The target is a PadR-like family transcriptional regulator from Halobacteria.

Target sequence: MLPLALLYAHEEHQIDGRTRFQKLIFLMQMEGNLENLTPTDTYRFEPYDYGPFSSRLYDDLDAHIERGLIDDSKEKLDEEDDIVKYKYQLKPEGRDFVGEKISDGDIERIVQEAERIVREYGDIRLPDLIDIVYSKYPDYAENSVLR

Starting minibinder sequence: MTLKERVVETMKEDGWDELPEPEEIEFRNIAGDIALLYAKGNFFGVLIVDGDVLYVIPAEEKQ

Computed backbone of the complex, before any changes:
């Protein structure tokens, strides 16, 4: 539910970039009041080359894409080295799904925390967002190519 | 304009002292939207793709 809630909380229901998505979900888990989440609703982050990373987040995004809740679009910027501009958009079906869960009272708190994270971090340049994560959670910077 | 040319233009706009030729740049992709930058086999920085914006971060963080 976290990726869907985070997309829902953005004004245009859109996140530009896979790395940005990773950092925002990480911050939501570290700083959100999400005490009622089960292990299947949360991600285990590890300190990768550019900070905290969870491969399972990508698996969940792919599942939501397959279910028709999220649209991903990719623009290849370099054909040889597969450097890609990513965009994730909550589809109308995904917006209805989250809205229904909010109306039932199931995820209202999760969406409220997502909205707070978006207000605090959503407009920050990605390099600055990464620096903030490293400053606040330095254990996740131990393998970084940026520090 | 190629991505390598865009990287050099970004470095120029950011005031880097020395600019590689675009054809000297090699990417090592680590996340699809993040890549290591090499010129003549030497690591010099990190490319970050943030939507329509490119960032080129120097490898030499001040210690």
């Amino acid at each position: 539910m976290l990726p869907l809630a985070l997309l829902y909380a953005h004004e245009e229901h859109q996140i530009d970039g896979r790395t940005r998505f990773q950092k925002l979900i990480f911050l939501m888990q570290m700083e959100g009041n999400l005490e009622n989440l089960t292990p299947t609703d949360t991600y285990r982050f590890e300190p990768y080359d550019y900070g905290p990373f969870s491969s399972r987040l990508y698996d969940d995004l792919d599942a939501h894409i397959e279910r028709g809740l999220i649209d991903d679009s990719k623009e290849k910027l370099d054909e040889e080295d597969d450097i890609v501009k990513y965009k994730y958009q909550l589809k109308p079906e995904g917006r209805d799904f989250v809205g229904e869960k909010i109306s039932d009272g199931d995820i209202e708190r999760i969406v409220q925390e997502a909205e707070r994270i978006v207000r605090e971090y959503g407009d920050i340049r990605l390099p600055d967002l990464i620096d903030i994560v490293y400053s606040k959670y330095p254990d996740y910077a131990e393998n970084s190519v940026l520090r | 304009m190629t991505l390598k040319e865009r990287v050099v233009e970004t470095m120029k706009e950011d005031g880097w002292d020395e600019l590689p030729e675009p054809e000297e740049i090699e990417f090592r992709n680590i996340a699809g939207d993040i890549a290591l930058l090499y010129a003549k086999g030497n690591f010099f920085g990190v490319l970050i793709v943030d939507g329509d914006v490119l960032y080129v971060i120097p490898a030499e963080e001040k210690q």

All structures and binding effects described here are predicted by computation, and none has been measured.

What happens when the binder's first strand takes the mutations I30K and A31E?

Result: Predicted affinity is about the same, so neither is kept. K30 rests against target I83, whereas I30 only grazed the target, and E31 meets target Y50 as alanine did. Binder N29 trades hydrogen bonds with target D81 and D82 for one with Y50, so gains and losses may cancel.

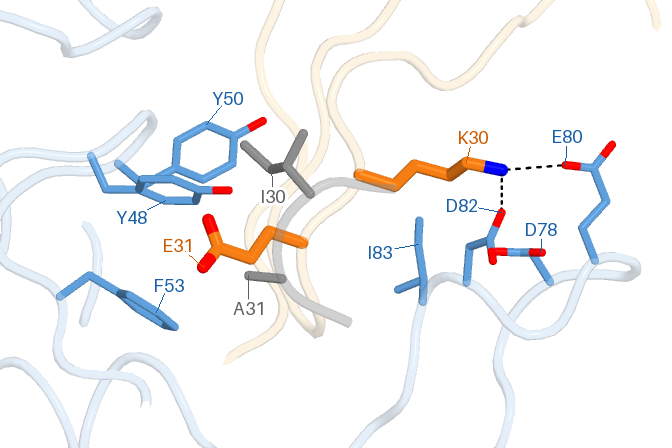
I30K and A31E near target Y50, F53 and I83, with old side chains gray, new ones orange and target residues blue. These views use one predicted model apiece and draw its polar contacts as dashes; the description keeps to bonds found in a majority of the models.

How do the loop mutations D52E and E61N affect the binder?

Result: The candidate is predicted to bind far worse and is dropped. Binder D52 forms a salt bridge with target K85 in the parent sequence, while E61 only brushes target R147. The candidate cannot be placed reliably on the target, so contacts do not explain the loss.

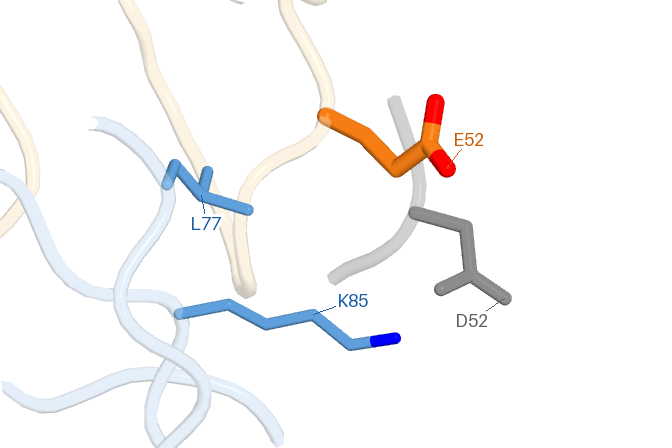
D52E overlaid on the parent's pose, beside target L77 and K85.

What if G32S gives a binder loop glycine a small side chain?

Result: Computed binding goes up, and G32S joins the parent sequence. Serine keeps the backbone hydrogen bond with target V84 and adds packing against Y86. That contact may explain the gain, although neighbors also adjust: binder D33 shifts its packing from target Y86 to T19, and binder I30 reaches target V145.

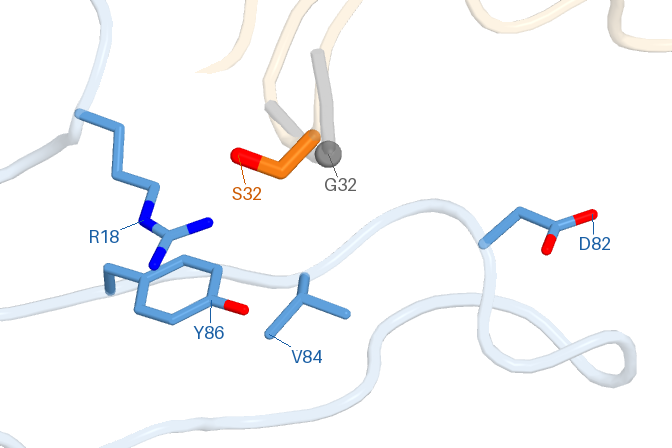
G32S with target R18, D82, V84 and Y86.

What does A31I do in the binder's first strand?

Result: It is expected to reduce affinity sharply, so alanine stays. A31 sits against target Y50, but no dependable binding arrangement emerges with isoleucine. Since glutamate was tolerated here alongside I30K, branching close to the backbone is a likelier problem than size alone.

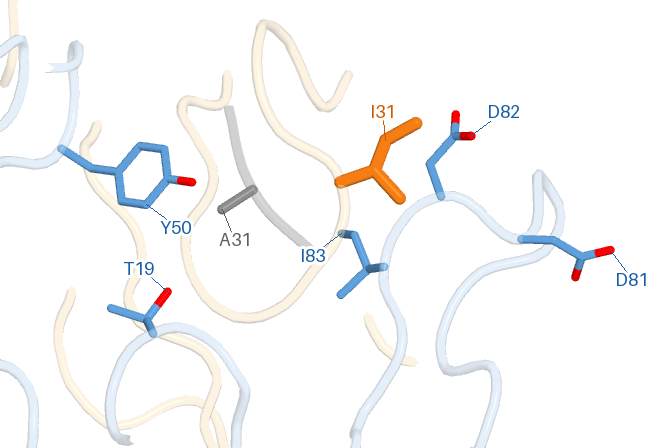
A31I overlaid on the parent's pose, near target T19, Y50 and I83.

How does the binder fare when D52L removes a loop charge?

Result: Predicted affinity is lower, and D52 is retained. Leucine still touches target K85 but cannot form aspartate's salt bridge. The binder also shifts, and its N29 loses hold of target D82. The charge pair probably helps set the binder's position.

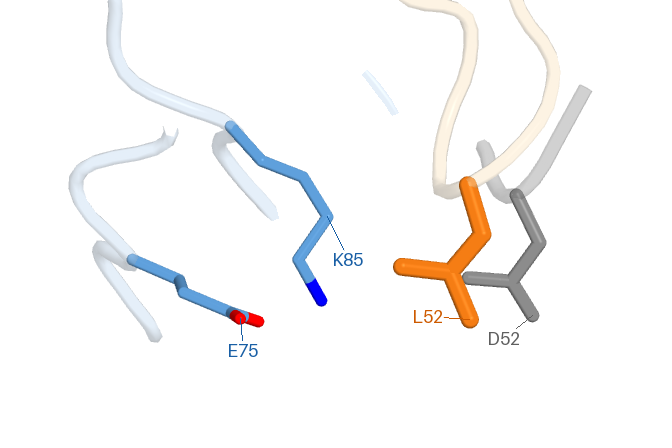
D52L beside target E75 and K85.

What follows from pairing L3F in the binder's first helix with D33N in a loop?

Result: Computed binding goes down steeply, and the pair is discarded. F3 meets target L77, D78 and I83 just as leucine did. N33 keeps a hydrogen bond to target T19 but loses those to the backbone of R18 and T19. A negative charge suits the start of a helix like this one, making D33N the likelier cause, though neither mutation is tested alone.

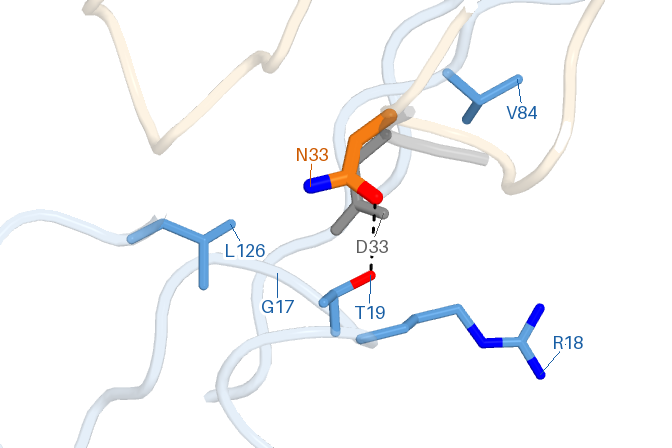
D33N among target G17, R18 and T19.

What about proline at the same binder loop position, D33P?

Result: This is predicted to weaken binding and is not carried forward. Proline's side chain cannot make aspartate's hydrogen bonds with target R18 and T19, and it only skims T19, I83 and V84. This single mutation supports the idea that D33 is a polar anchor.

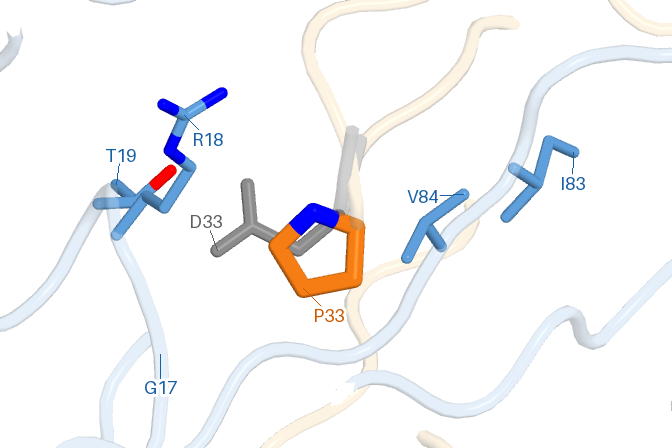
D33P near target R18, T19, I83 and V84.

How do F27L and D50Y, in the binder's first and third strands, compare with the parent sequence?

Result: Predicted affinity is much lower, so both are rejected. The smaller L27 nearly loses touch with target D78 and I83. Tyrosine at binder position 50 lies against target D16, R20 and L126, but gives up the salt bridge to R20 and the hydrogen bond to the L126 backbone. Either loss could matter.

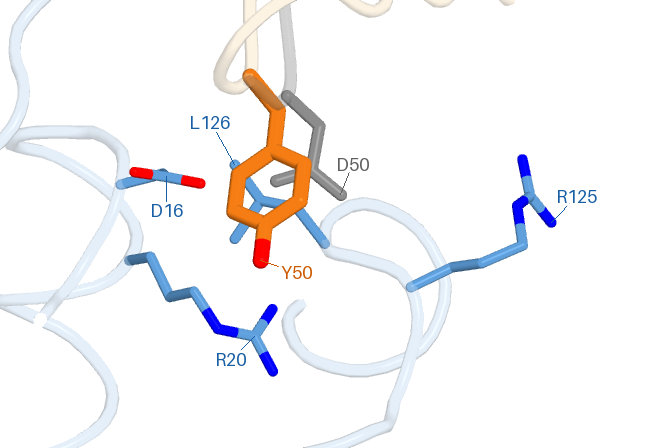
D50Y with target D16, R20, R125 and L126.

What comes of combining N29R in the binder's first strand with I48Y in its third?

Result: The candidate is predicted to bind better and becomes the parent sequence. R29 preserves asparagine's packing and hydrogen bond with target D82. Binder Y48 keeps contact with target L126 and P127 and extends to I130. Fuller coverage of that hydrophobic helix surface may help, as may a positive charge near target aspartates, but the contributions cannot be separated.

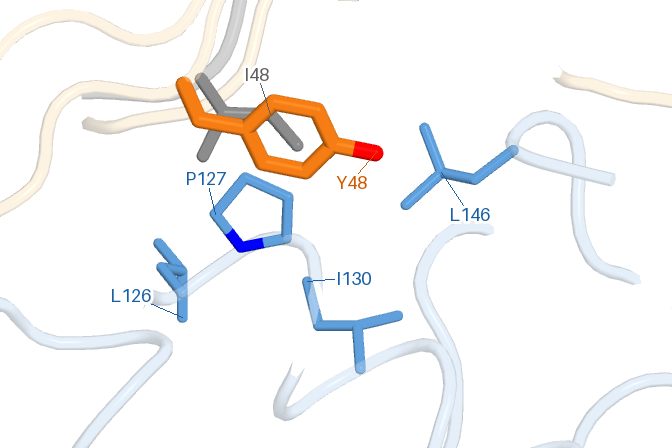
I48Y beside target L126, P127, I130 and L146.

Does I30L in the binder's first strand make a difference?

Result: Computed binding is essentially unchanged, and isoleucine stays. I30 contacts target D49, Y50 and V145, whereas leucine contacts V145 and L146. One patch of packing appears to substitute for another.

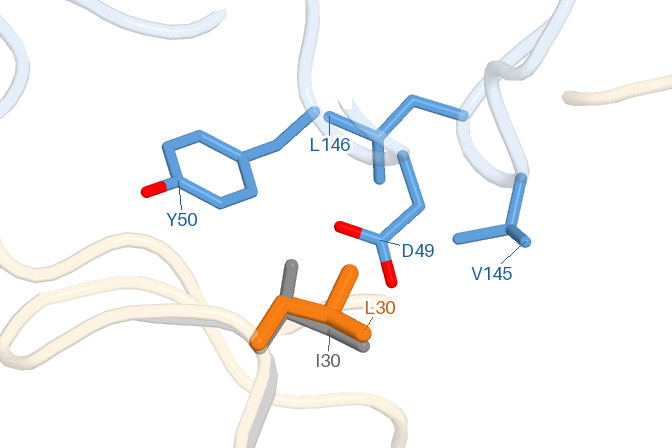
I30L among target D49, Y50, V145 and L146.

What happens when Y48F removes the hydroxyl from the binder's third-strand tyrosine?

Result: The mutation is expected to reduce affinity, so tyrosine is kept. Phenylalanine still covers target L126, P127 and I130, and even adds L146. The hydroxyl seems to matter, but the contacts do not show why.

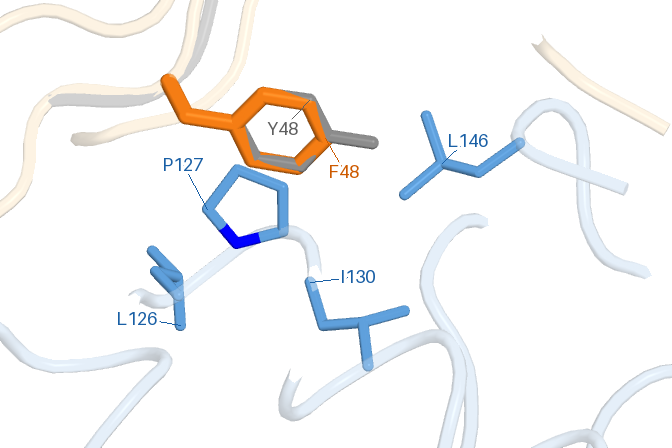
Y48F with target L126, P127, I130 and L146.

How does the binder respond to R6P in its first helix and K62R near its C-terminus?

Result: Predicted affinity holds about level, and the parent sequence stands. P6 loses arginine's faint contact with target L77, while binder M1 and T2 pick up contacts nearby. Where K62 lay against target L146 and R147, R62 keeps L146 and hydrogen bonds to the backbone of V145 and L146. These additions at the chain ends bring no evident net benefit.

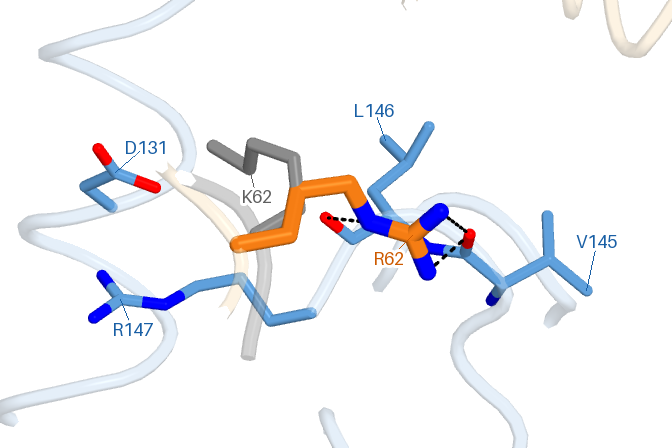
K62R near target V145, L146 and R147.

What is the effect of V49I in the binder's third strand?

Result: The candidate is predicted to bind about as well, so valine remains. Both side chains touch target L77. The slightly larger isoleucine also reaches target K85, which apparently adds little.

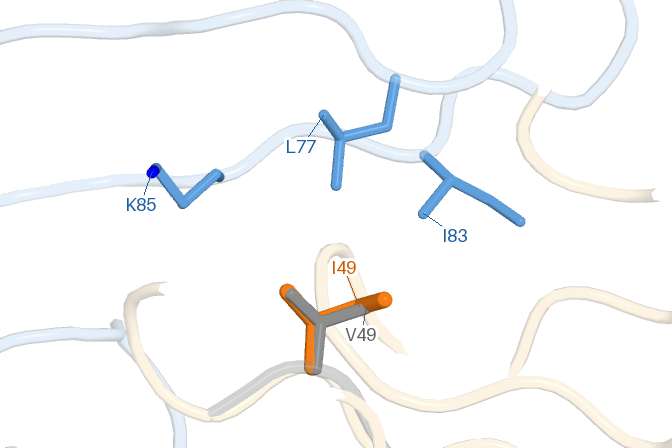
V49I beside target L77, I83 and K85.

What if the binder's strands take two polar mutations, A31Q and Y48R?

Result: Together they are predicted to weaken binding greatly and are dropped. Q31 keeps target Y50 and adds F53. R48 hydrogen bonds to the target P127 backbone but loses L126, and binder R29 swings from target D82 to D49. A charge on the hydrophobic helix surface is a plausible cost, although A31Q may contribute.

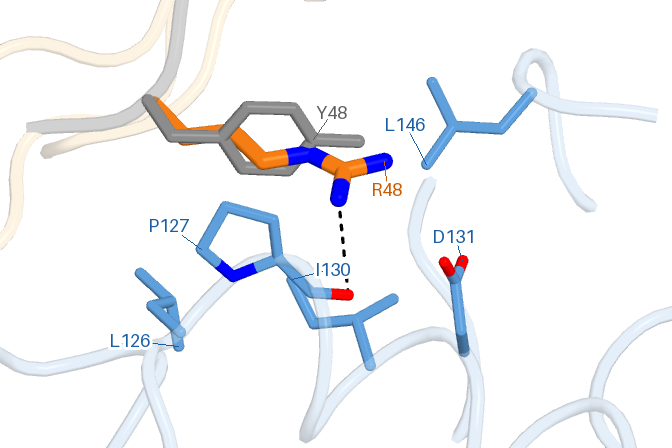
Y48R with target L126, P127, I130 and D131.

How does restoring the binder's isoleucine with Y48I work alongside the loop mutation G51D?

Result: Computed binding goes down, and neither is adopted. I48 no longer reaches target I130, and binder I57 loses target P127. Where glycine made little contact, D51 forms a salt bridge with target K87 but also sits close to the like-charged D16. Lost packing, repulsion or both may outweigh the new bridge.

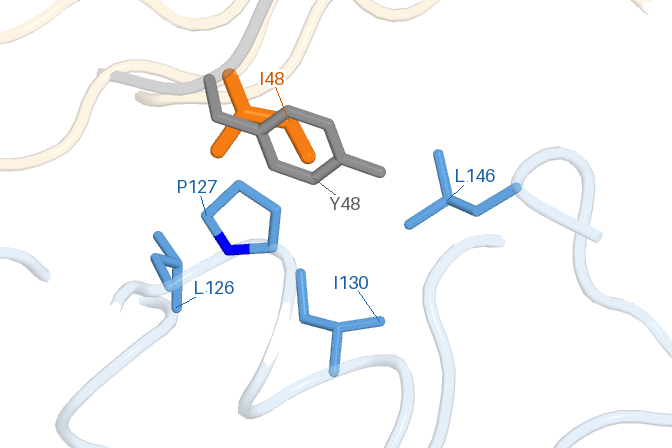
Y48I near target L126, P127, I130 and L146.

What do I34E and Y55Q do in the binder's second and fourth strands?

Result: Predicted affinity is far lower, leaving the parent sequence in place. I34 nestles against target T19, Y50 and L146, whereas glutamate hardly engages the target. Q55 retains tyrosine's contacts with target R125 and P127 and adds a hydrogen bond to R125. This points toward lost hydrophobic packing at position 34, without isolating it.

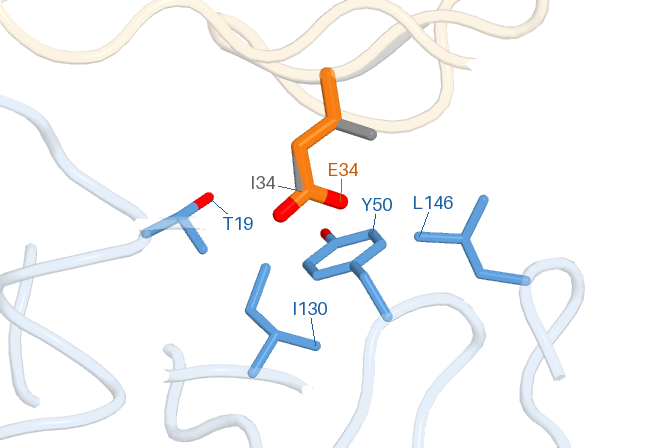
I34E among target T19, Y50, I130 and L146.

What happens when A31Y in the binder's first strand accompanies Y48I in its third?

Result: Computed binding shows no clear change, so the pair is not kept. Beyond alanine's contact with target Y50, Y31 reaches T19, F53 and Y58, hydrogen bonding to Y58. Meanwhile I48 loses target I130, and binder F27 loses target D78 and D81. The effects may offset each other, and position 31 evidently can hold a large ring.

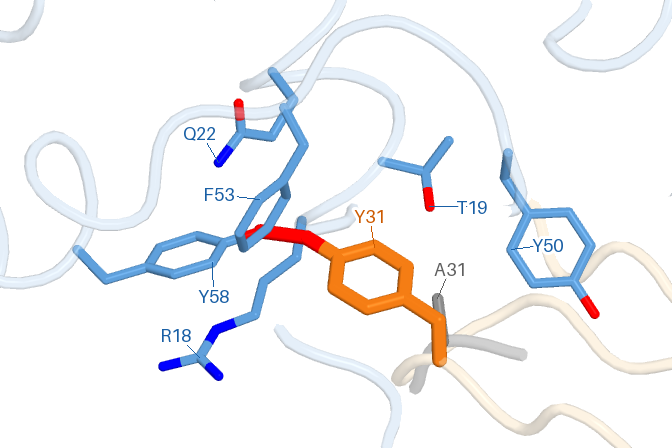
A31Y with target T19, Y50, F53 and Y58.

The best design overall carries N29R, G32S and I48Y. It is predicted to bind far better than the starting sequence, with a confidently modelled interface.

Final sequence: MTLKERVVETMKEDGWDELPEPEEIEFRRIASDIALLYAKGNFFGVLYVDGDVLYVIPAEEKQ

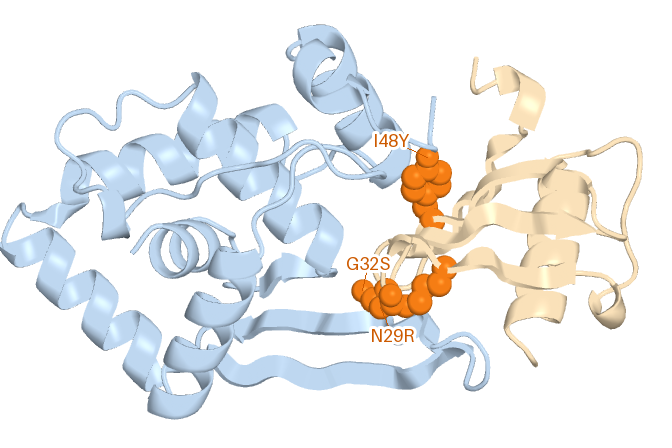
The final complex, with the target pale blue, the binder pale orange and the side chains of R29, S32 and Y48 as orange spheres.

What, then, does this target want from a binder?

The predictions favor aspartates as polar anchors: binder D33 at the target's R18 and T19 backbone, D52 opposite target K85 and, less certainly, D50 opposite target R20. Around them they favor hydrophobic packing, with binder L3 and F27 against target I83, I34 against target Y50 and L146, and Y48 across target L126, P127 and I130. Tyrosine is preferred to phenylalanine at binder position 48, and serine to glycine at 32, where the backbone pairs with target V84. Binder R29 fits beside target D82, though its own contribution is unknown.

Binder positions 30 and 49 accept conservative mutations without predicted gain. The predictions argue against replacing the anchoring aspartates or putting isoleucine at 31 and, on the evidence of paired mutations, against charged side chains at 34 or 48.